# Designing a minibinder against cytochrome c

The target is cytochrome c from Pseudomonadota.

Target sequence: MNPSHHRLATDSLMALAGLALLALPTPSSAAPNHPDPRQSLGFTPEEQAIFLGDMRHMLGSVQQILRGIADDDREMIIAAAQRSGNRMARNTPESIRAKTPPEFRAIGGPMHLAFEEIAVRAEVDPLEDITAMTAEAMNQCMACHAQFRVD

Starting minibinder sequence: MDERILIAELQLMMYYPFDDEELREALKKVMEEEGISVSDLIAILKEMEERADPEDREGIERIIRVLEEIRKE

Modelled complex:
């Protein structure tokens, strides 16, 4: 609230100053109420919990792939990648699958396949190539998170 | 062409909820990029079907039906 109300007769600028302050939202601020322009997938709270659990599992896959690379442990890389590959796609509940639009699927399918490919190639490919494949897979994470929200 | 990668792509198409047009486009892209004929791809899918769990067979048969339609074009 503007503090100067006891000088009403001289505050012709109060309307302009107040309007100017109210008319200039701070778009650079990380305010909690900033509108989220991302497309909602419309998940129920139960579906959100399942889907966000899969997101945590995919983050775990990335962490374990990187640990396996650092430790030169190809079995760890393969197992971690397989958890987020085609098996995760197979296990997604039908109610969630039915709510995915084509734009989501165009990112999500390639992402699962990228993890599956890491699992196949990690048997013999140079670990620096596996690192690059992991970075490319994370591009799909970023693209999806830029476009969609679960709620 | 790494056959293991091809099998991984086909498995994804079994599991992921593509509509029929998305599936047709994905299959045409695979055949073009891998240089594989529609008849050879059907043969691979039939081998996968022989080893598949019963719950996966419908997805494989759907892909085969789409490929047979492409072959008739």
């Amino acid at each position: 609230m503007n503090p100067s109300h006891h000088r009403l007769a001289t505050d012709s600028l109060m309307a302009l100053a107040g309007l100017a302050l109210l008319a200039l939202p701070t778009p650079s601020s990380a305010a909690p109420n900033h509108p989220d322009p991302r497309q909602s997938l419309g998940f129920t709270p139960e579906e959100q919990a399942i889907f966000l659990g899969d997101m945590r599992h995919m983050l775990g896959s990335v962490q374990q792939i990187l640990r396996g690379i650092a430790d030169d442990d190809r079995e760890m890389i393969i197992a971690a990648a397989q958890r987020s590959g085609n098996r995760m796609a197979r296990n997604t509940p039908e109610s969630i699958r039915a709510k995915t639009p084509p734009e989501f699927r165009a990112i999500g399918g390639p992402m699962h396949l990228a993890f599956e490919e890491i699992a196949v190639r990690a048997e013999v490919d140079p670990l620096e190539d596996i690192t690059a494949m992991t970075a490319e897979a994370m591009n799909q994470c970023m693209a999806c998170h830029a476009q969609f929200r679960v709620d | 062409m790494d056959e293991r990668i091809l099998i991984a792509e086909l498995q994804l198409m079994m599991y992921y909820p593509f509509d029929d047009e998305e599936l047709r486009e994905a299959l045409k892209k695979v055949m073009e990029e891998e240089g594989i004929s529609v008849s050879d791809l059907i043969a691979i899918l039939k081998e996968m079907e022989e080893r598949a769990d019963p719950e996966d067979r419908e997805g494989i048969e759907r892909i085969i039906r789409v490929l047979e339609e492409i072959r008739k074009e």

All the structures and outcomes that follow are computed predictions, and none has been checked by experiment.

## Round 1: L12P

We begin on the binder's first helix, where L12 rests against target N86 and G109, and we change it to proline. Predicted binding is reduced. P12 still reaches N86 but not G109, and binder Y16 loses touch with target G108. Proline lacks the backbone NH that a helix relies on, so it probably disturbs this segment while covering less of the target. We keep the starting design.

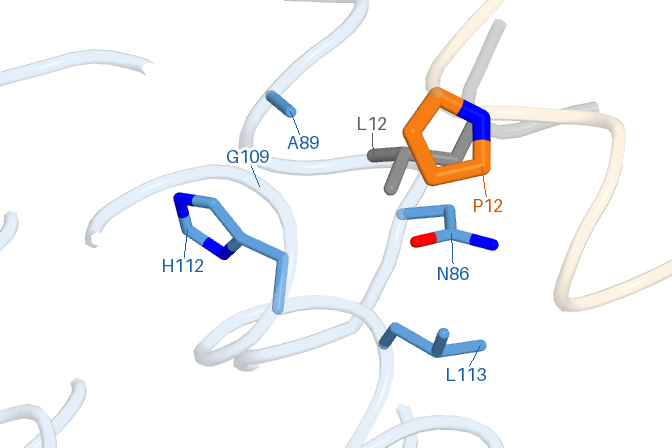
L12P near target N86, G109 and L113, with the old side chain in gray, the new one in orange and target residues in blue. These views use one predicted model apiece and draw its polar contacts as dashes; the text follows the consensus of the predictions, so the two can differ.

## Round 2: F18L

Next comes F18L, in the loop after that helix, where the phenylalanine only grazes target R105. The mutation is predicted to be tolerated. L18 finds no lasting contact, which suggests that the ring contributes little in this arrangement. With no gain, F18 stays.

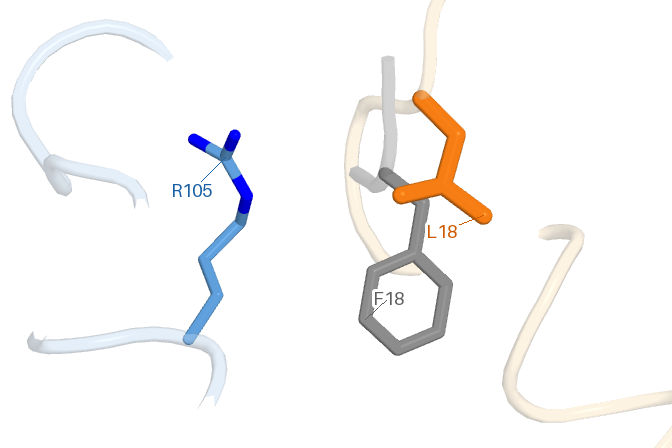
F18L beside target R105.

## Round 3: L12N

Return to L12, lying against target N86 and G109, and try asparagine. The modelled interface improves. N12 hydrogen-bonds to N86 and to the backbone of G109, and it touches target L113. In the binder's loop, F18 gains target R97, while P17 lets go of R97 and R105.

Why might a polar residue beat leucine? Glycine has no side chain to shield its backbone, and a short amide seems well placed to bond there and to N86 at once. The L12N design becomes the running best.

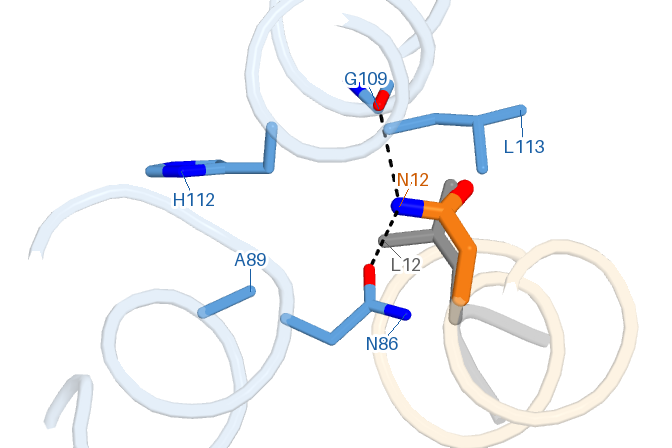
L12N among target N86, A89, G109, H112 and L113.

## Round 4: D2N, M14E and E55Q

Now we make three mutations together. Binder D2 has no stable contact, M14 brushes target R97, and E55, on the fourth helix, forms a salt bridge with target R90. This design is predicted to bind worse.

N2 stays free, E14 pairs with R90, and Q55 lies against target R87. Binder D53 trades R90 for R87, and the links from binder F18 to target R97 and binder E22 to target R105 disappear. The redistributed charges may pull the binder out of position, but we cannot single out one mutation. We keep none.

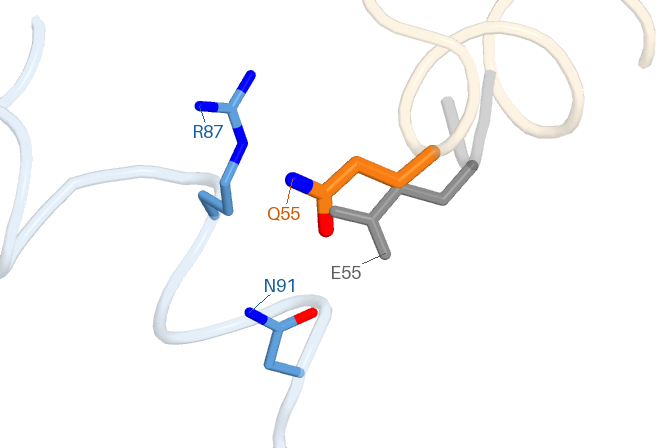
E55Q near target R87 and N91, with the old binder laid onto the new pose.

## Round 5: E22D and E55Q

Here E55Q is paired with E22D, on the second helix. The two glutamates form salt bridges with target R90 and R105, respectively. Predicted binding is essentially unchanged. Q55 hydrogen-bonds to R90, while the shorter D22 no longer holds R105. Neither bridge seems essential, and E55Q alone is unlikely to explain the previous round. The running best stands.

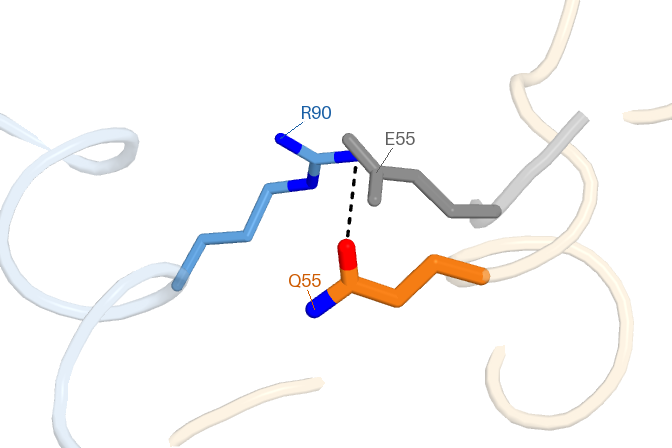
E55Q beside target R90.

## Round 6: P17Y and L23I

In the running best, neither P17 in the binder's loop nor L23 on its second helix has a persistent target contact. We make them tyrosine and isoleucine. The pair is computed to be favorable.

The new residues make no lasting contact either, so direct interactions don't explain the gain. Nearby, binder Y16 acquires a backbone hydrogen bond with target R105, and N12 shifts from target L113 toward G109. Perhaps the loop settles differently without proline, though I23 could also matter. We carry both forward.

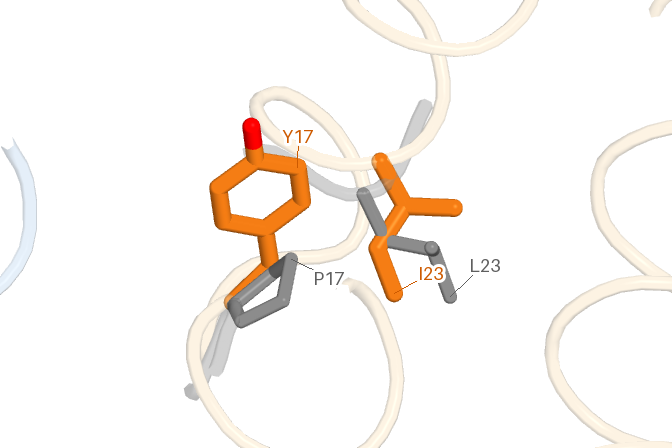
P17Y and L23I, with no target residue close enough to be drawn.

## Round 7: I5N, E22W and D53A

Binder I5, early in the first helix, nestles against target E117, V120 and R121. E22 and the loop residue D53 form salt bridges with target R105 and R90. With I5N, E22W and D53A, the modelled interface deteriorates.

N5 only skims its neighbors, W22 leans on target A106, and A53 contacts nothing. Isoleucine plausibly suits the valine and the hydrocarbon stems of the charged residues around it, but the lost bridges may share the blame. We set all three aside.

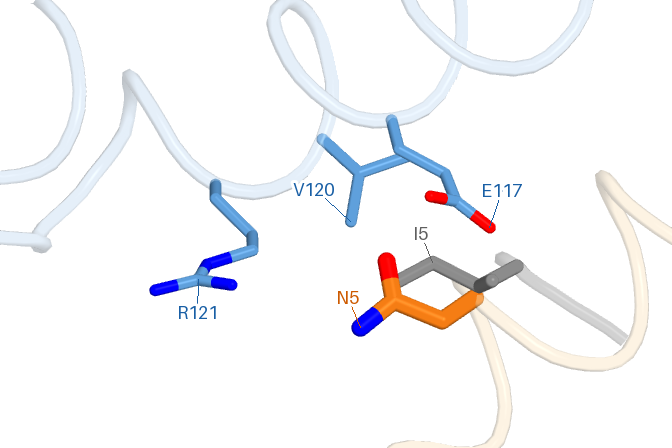
I5N facing target E117, V120 and R121.

## Round 8: A8I, Q11R and E55A

On the first helix, A8 touches target E116 and makes a backbone hydrogen bond with N86, which binder Q11 just brushes. E55 lies along target R90 in a salt bridge. The combination A8I, Q11R and E55A is predicted to be severely damaging.

I8 keeps the old contacts and adds target L113 and E117, while R11 and A55 hardly engage. Binder Y16 loses its hydrogen bonds with target R105 and H112, and D53 loses R90. Extra bulk or added positive charge might displace the helix, so more contact at one position need not help overall. The running best is retained.

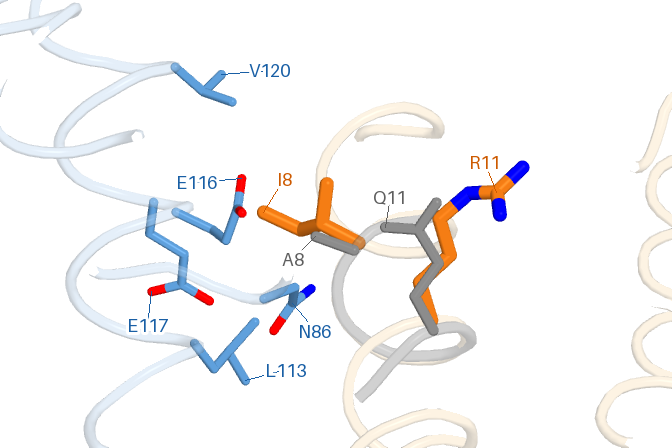
A8I and Q11R near target N86, L113, E116, E117 and V120.

## Round 9: Y15D

Y15, at the end of the binder's first helix, spreads over target N86, A89 and R90 and has a backbone hydrogen bond with R97. We substitute aspartate. The change is computed to be unfavorable.

D15 keeps that bond and gains a salt bridge with R90, but leaves N86 and A89 uncovered. Meanwhile, binder D53 loses its own bridge to R90. We have apparently given up a broad aromatic surface just to hand the arginine a different partner. Tyrosine stays.

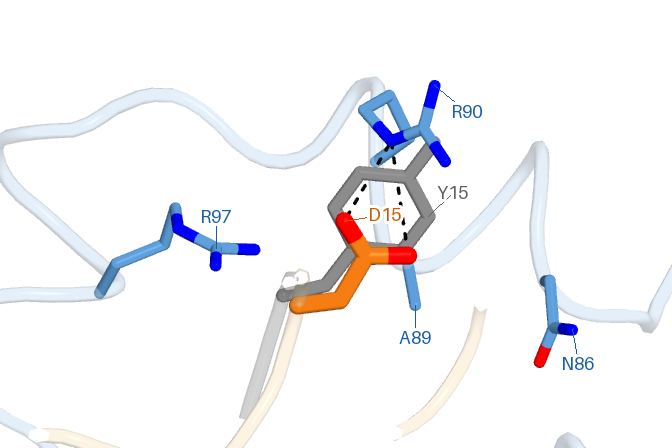
Y15D among target N86, A89, R90 and R97.

## Round 10: I5A and D53I

We revisit binder I5, seated on target E117, V120 and R121, and D53, paired with target R90. They become alanine and isoleucine. Predicted binding is sharply reduced.

A5 loses the patch altogether, I53 scarcely meets R90, and binder Y16 again loses its hydrogen bonds. This fits a need for a sizable hydrophobic residue at position 5, although D53 changes alongside I5 both times. Neither mutation is kept.

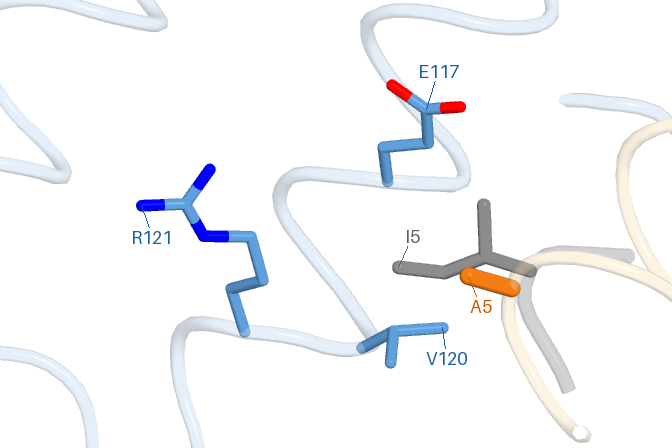
I5A opposite target E117, V120 and R121.

## Round 11: F18Y

Binder F18 now lies against target R97 and R105, and F18Y adds a hydroxyl to its ring. The mutation is predicted to be tolerated, with no clear gain. Y18 hydrogen-bonds to target E94 and touches R97 and A98, while binder D19 pairs with R105. The ring seems to exchange one set of contacts for a comparable one, and we stay with phenylalanine.

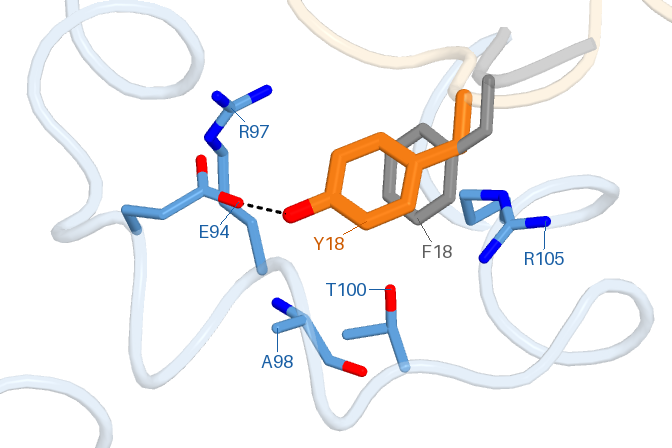
F18Y near target E94, R97, A98, T100 and R105.

## Round 12: E9Q, E22G and E55Q

These mutations remove three negative charges from the binder. E9, on the first helix, touches target L113, while E22 and E55 bridge to target R105 and R90. Predicted binding is about the same. Q9 keeps L113, G22 has no contact, and Q55 only grazes R90. Again those two bridges look dispensable, unless a benefit from Q9 offsets their loss. The running best is unaltered.

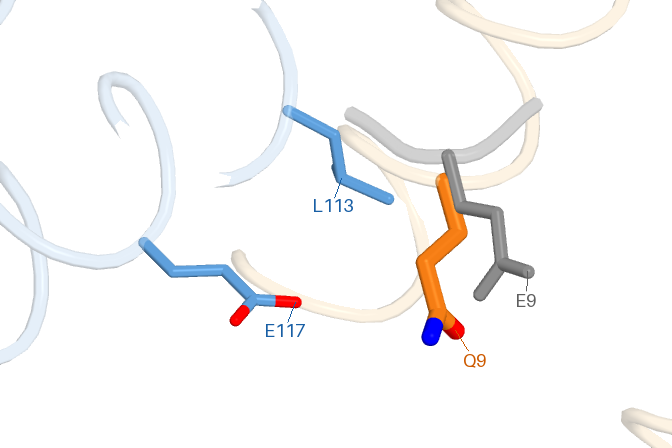
E9Q beside target L113 and E117.

## Round 13: D2F, N12Q and D56W

Binder D2 now touches target V120, N12 hydrogen-bonds to target N86 and the G109 backbone, and D56, on the fourth helix, pairs with target R90. After D2F, N12Q and D56W, the design is predicted to bind far worse.

F2 loses V120, and W56 lies against target R87 and R90 with no salt bridge. Q12 still touches G109 but makes neither hydrogen bond. Glutamine is just one methylene longer than asparagine, so exact reach probably matters, although the other mutations may add to the damage. We discard the set.

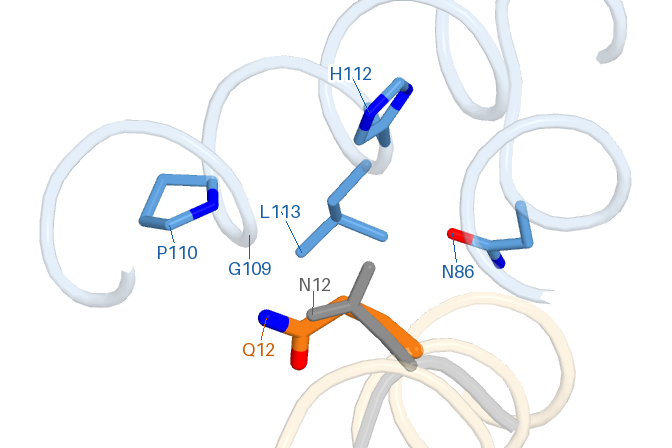
N12Q among target N86, G109, P110, H112 and L113.

## Round 14: E55L

Now we change binder E55 alone, replacing the glutamate that lies along and pairs with target R90 by leucine. The mutation is computed to be neutral. L55 makes only glancing contact with R90. This is our cleanest evidence that the bridge adds little, perhaps because binder D53 and D56 offer that arginine other partners. We leave E55 in place.

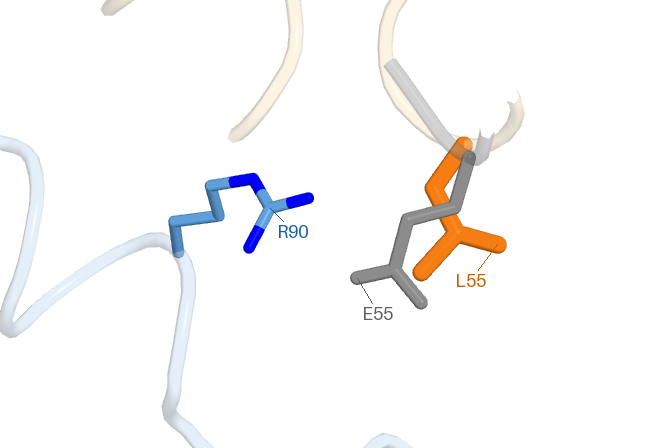
E55L next to target R90.

## Round 15: A8V, E9H and F18Y

Binder A8 touches target E116 and bonds through the backbone with N86, E9 touches target L113, and F18 lies against target R97 and R105. We introduce valine, histidine and tyrosine. The set is predicted to be strongly advantageous.

V8 preserves alanine's contacts. H9 keeps L113 and hydrogen-bonds to target E117, so an acid near an acid gives way to a partner for it. Y18 settles on target R105 and G109, and binder Y17 now reaches target T92 and R97, though Y15 gives up A89 and its bond with R97.

F18Y alone made no difference, which points toward V8, H9 or cooperation among the three. All of them enter the running best.

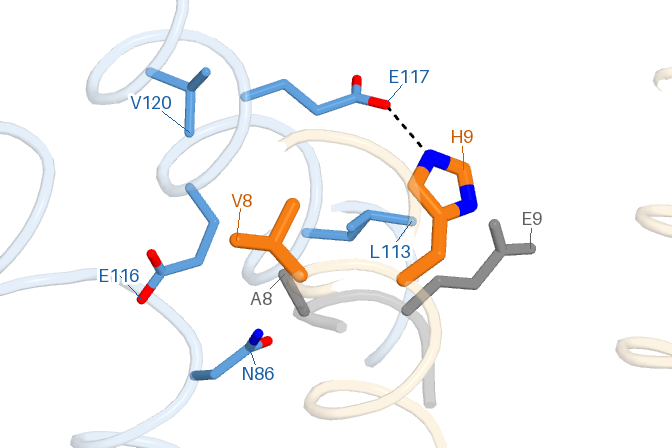
A8V and E9H near target N86, L113, E116, E117 and V120.

## Round 16: Q11N and E55W

Binder Q11 lightly touches target N86, and E55 retains its salt bridge with target R90. With Q11N and E55W, the modelled interface deteriorates greatly.

N11 still brushes N86, W55 rests on R90, and binder D53 regains its bridge to that arginine. These contacts don't account for so large a drop. Asparagine's weaker preference for helices or tryptophan's bulk could be responsible. We keep neither.

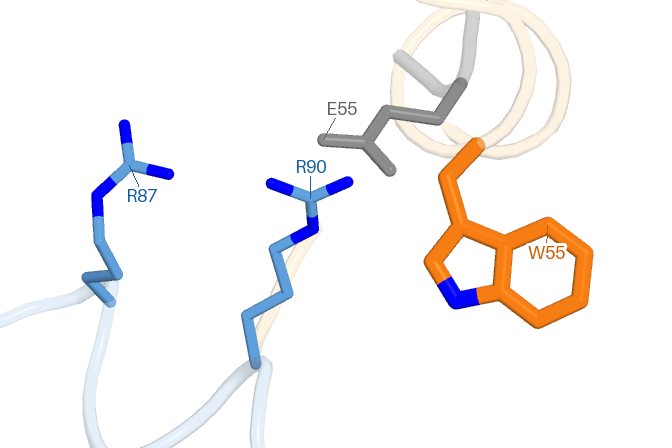
E55W near target R87 and R90.

## Round 17: D40G and G59A

D40 and G59 sit on the binder's third and fourth helices, and neither holds a target contact. We make them glycine and alanine. The pair is predicted to be damaging.

Both positions remain out of contact, yet binder Y17 loses target T92 and T100. The effect is presumably indirect, with glycine loosening a helix or alanine crowding the fold. The running best remains as it is.

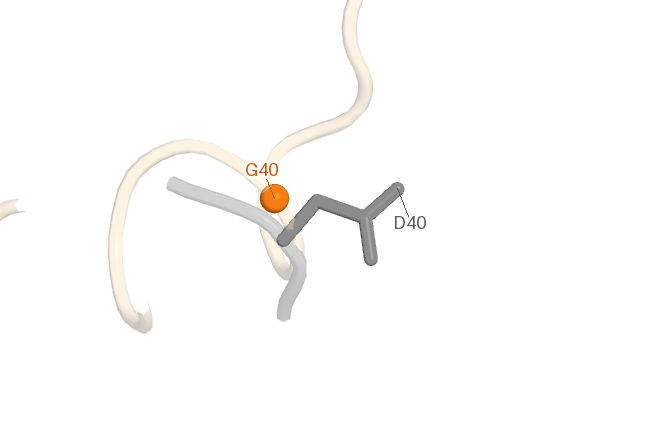
D40G, with no target residue close enough to be drawn.

## The final design

The overall best is the design from round 15, carrying A8V, E9H, L12N, P17Y, F18Y and L23I. It is predicted to bind far better than the starting design, and its interface is modelled with confidence.

Final sequence: MDERILIVHLQNMMYYYYDDEEIREALKKVMEEEGISVSDLIAILKEMEERADPEDREGIERIIRVLEEIRKE

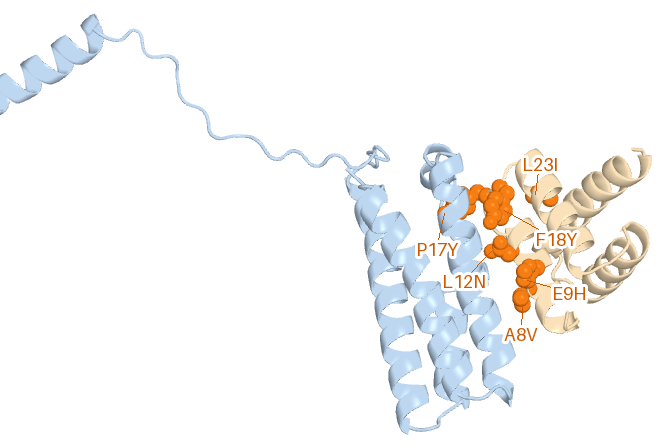
The final complex, with the target in pale blue, the binder in pale orange and side chains that differ from the start as orange spheres.

## What this target wants from a binder

The predictions favor an interface carried by the binder's first helix and the following loop. At one end, binder R4 pairs with target E123, and hydrophobic I5 covers target E117, V120 and R121. In the middle, the best design has a compact valine at position 8 against target E116 and a histidine at 9 bonding to target E117, although these two arrive together. Position 12 favors asparagine, whose short amide links target N86 to the G109 backbone.

Farther along, the predictions favor aromatic surface. Binder Y15 covers target N86 and R90, while Y16, Y17 and Y18 spread around target R105, reaching R97, G109 and H112. Acidic residues at binder positions 19, 22, 55 and 56 meet target R105 and R90, but the bridges from 22 and 55 appear expendable.

The clearest things to avoid are proline at position 12 and aspartate at 15. Combined mutations also argue, less directly, against a small or polar residue at 5, isoleucine at 8, replacing Q11, glutamine at 12, and tryptophan at 55 or 56. Even positions away from the target deserve care, since they may shape how the contacting residues are presented.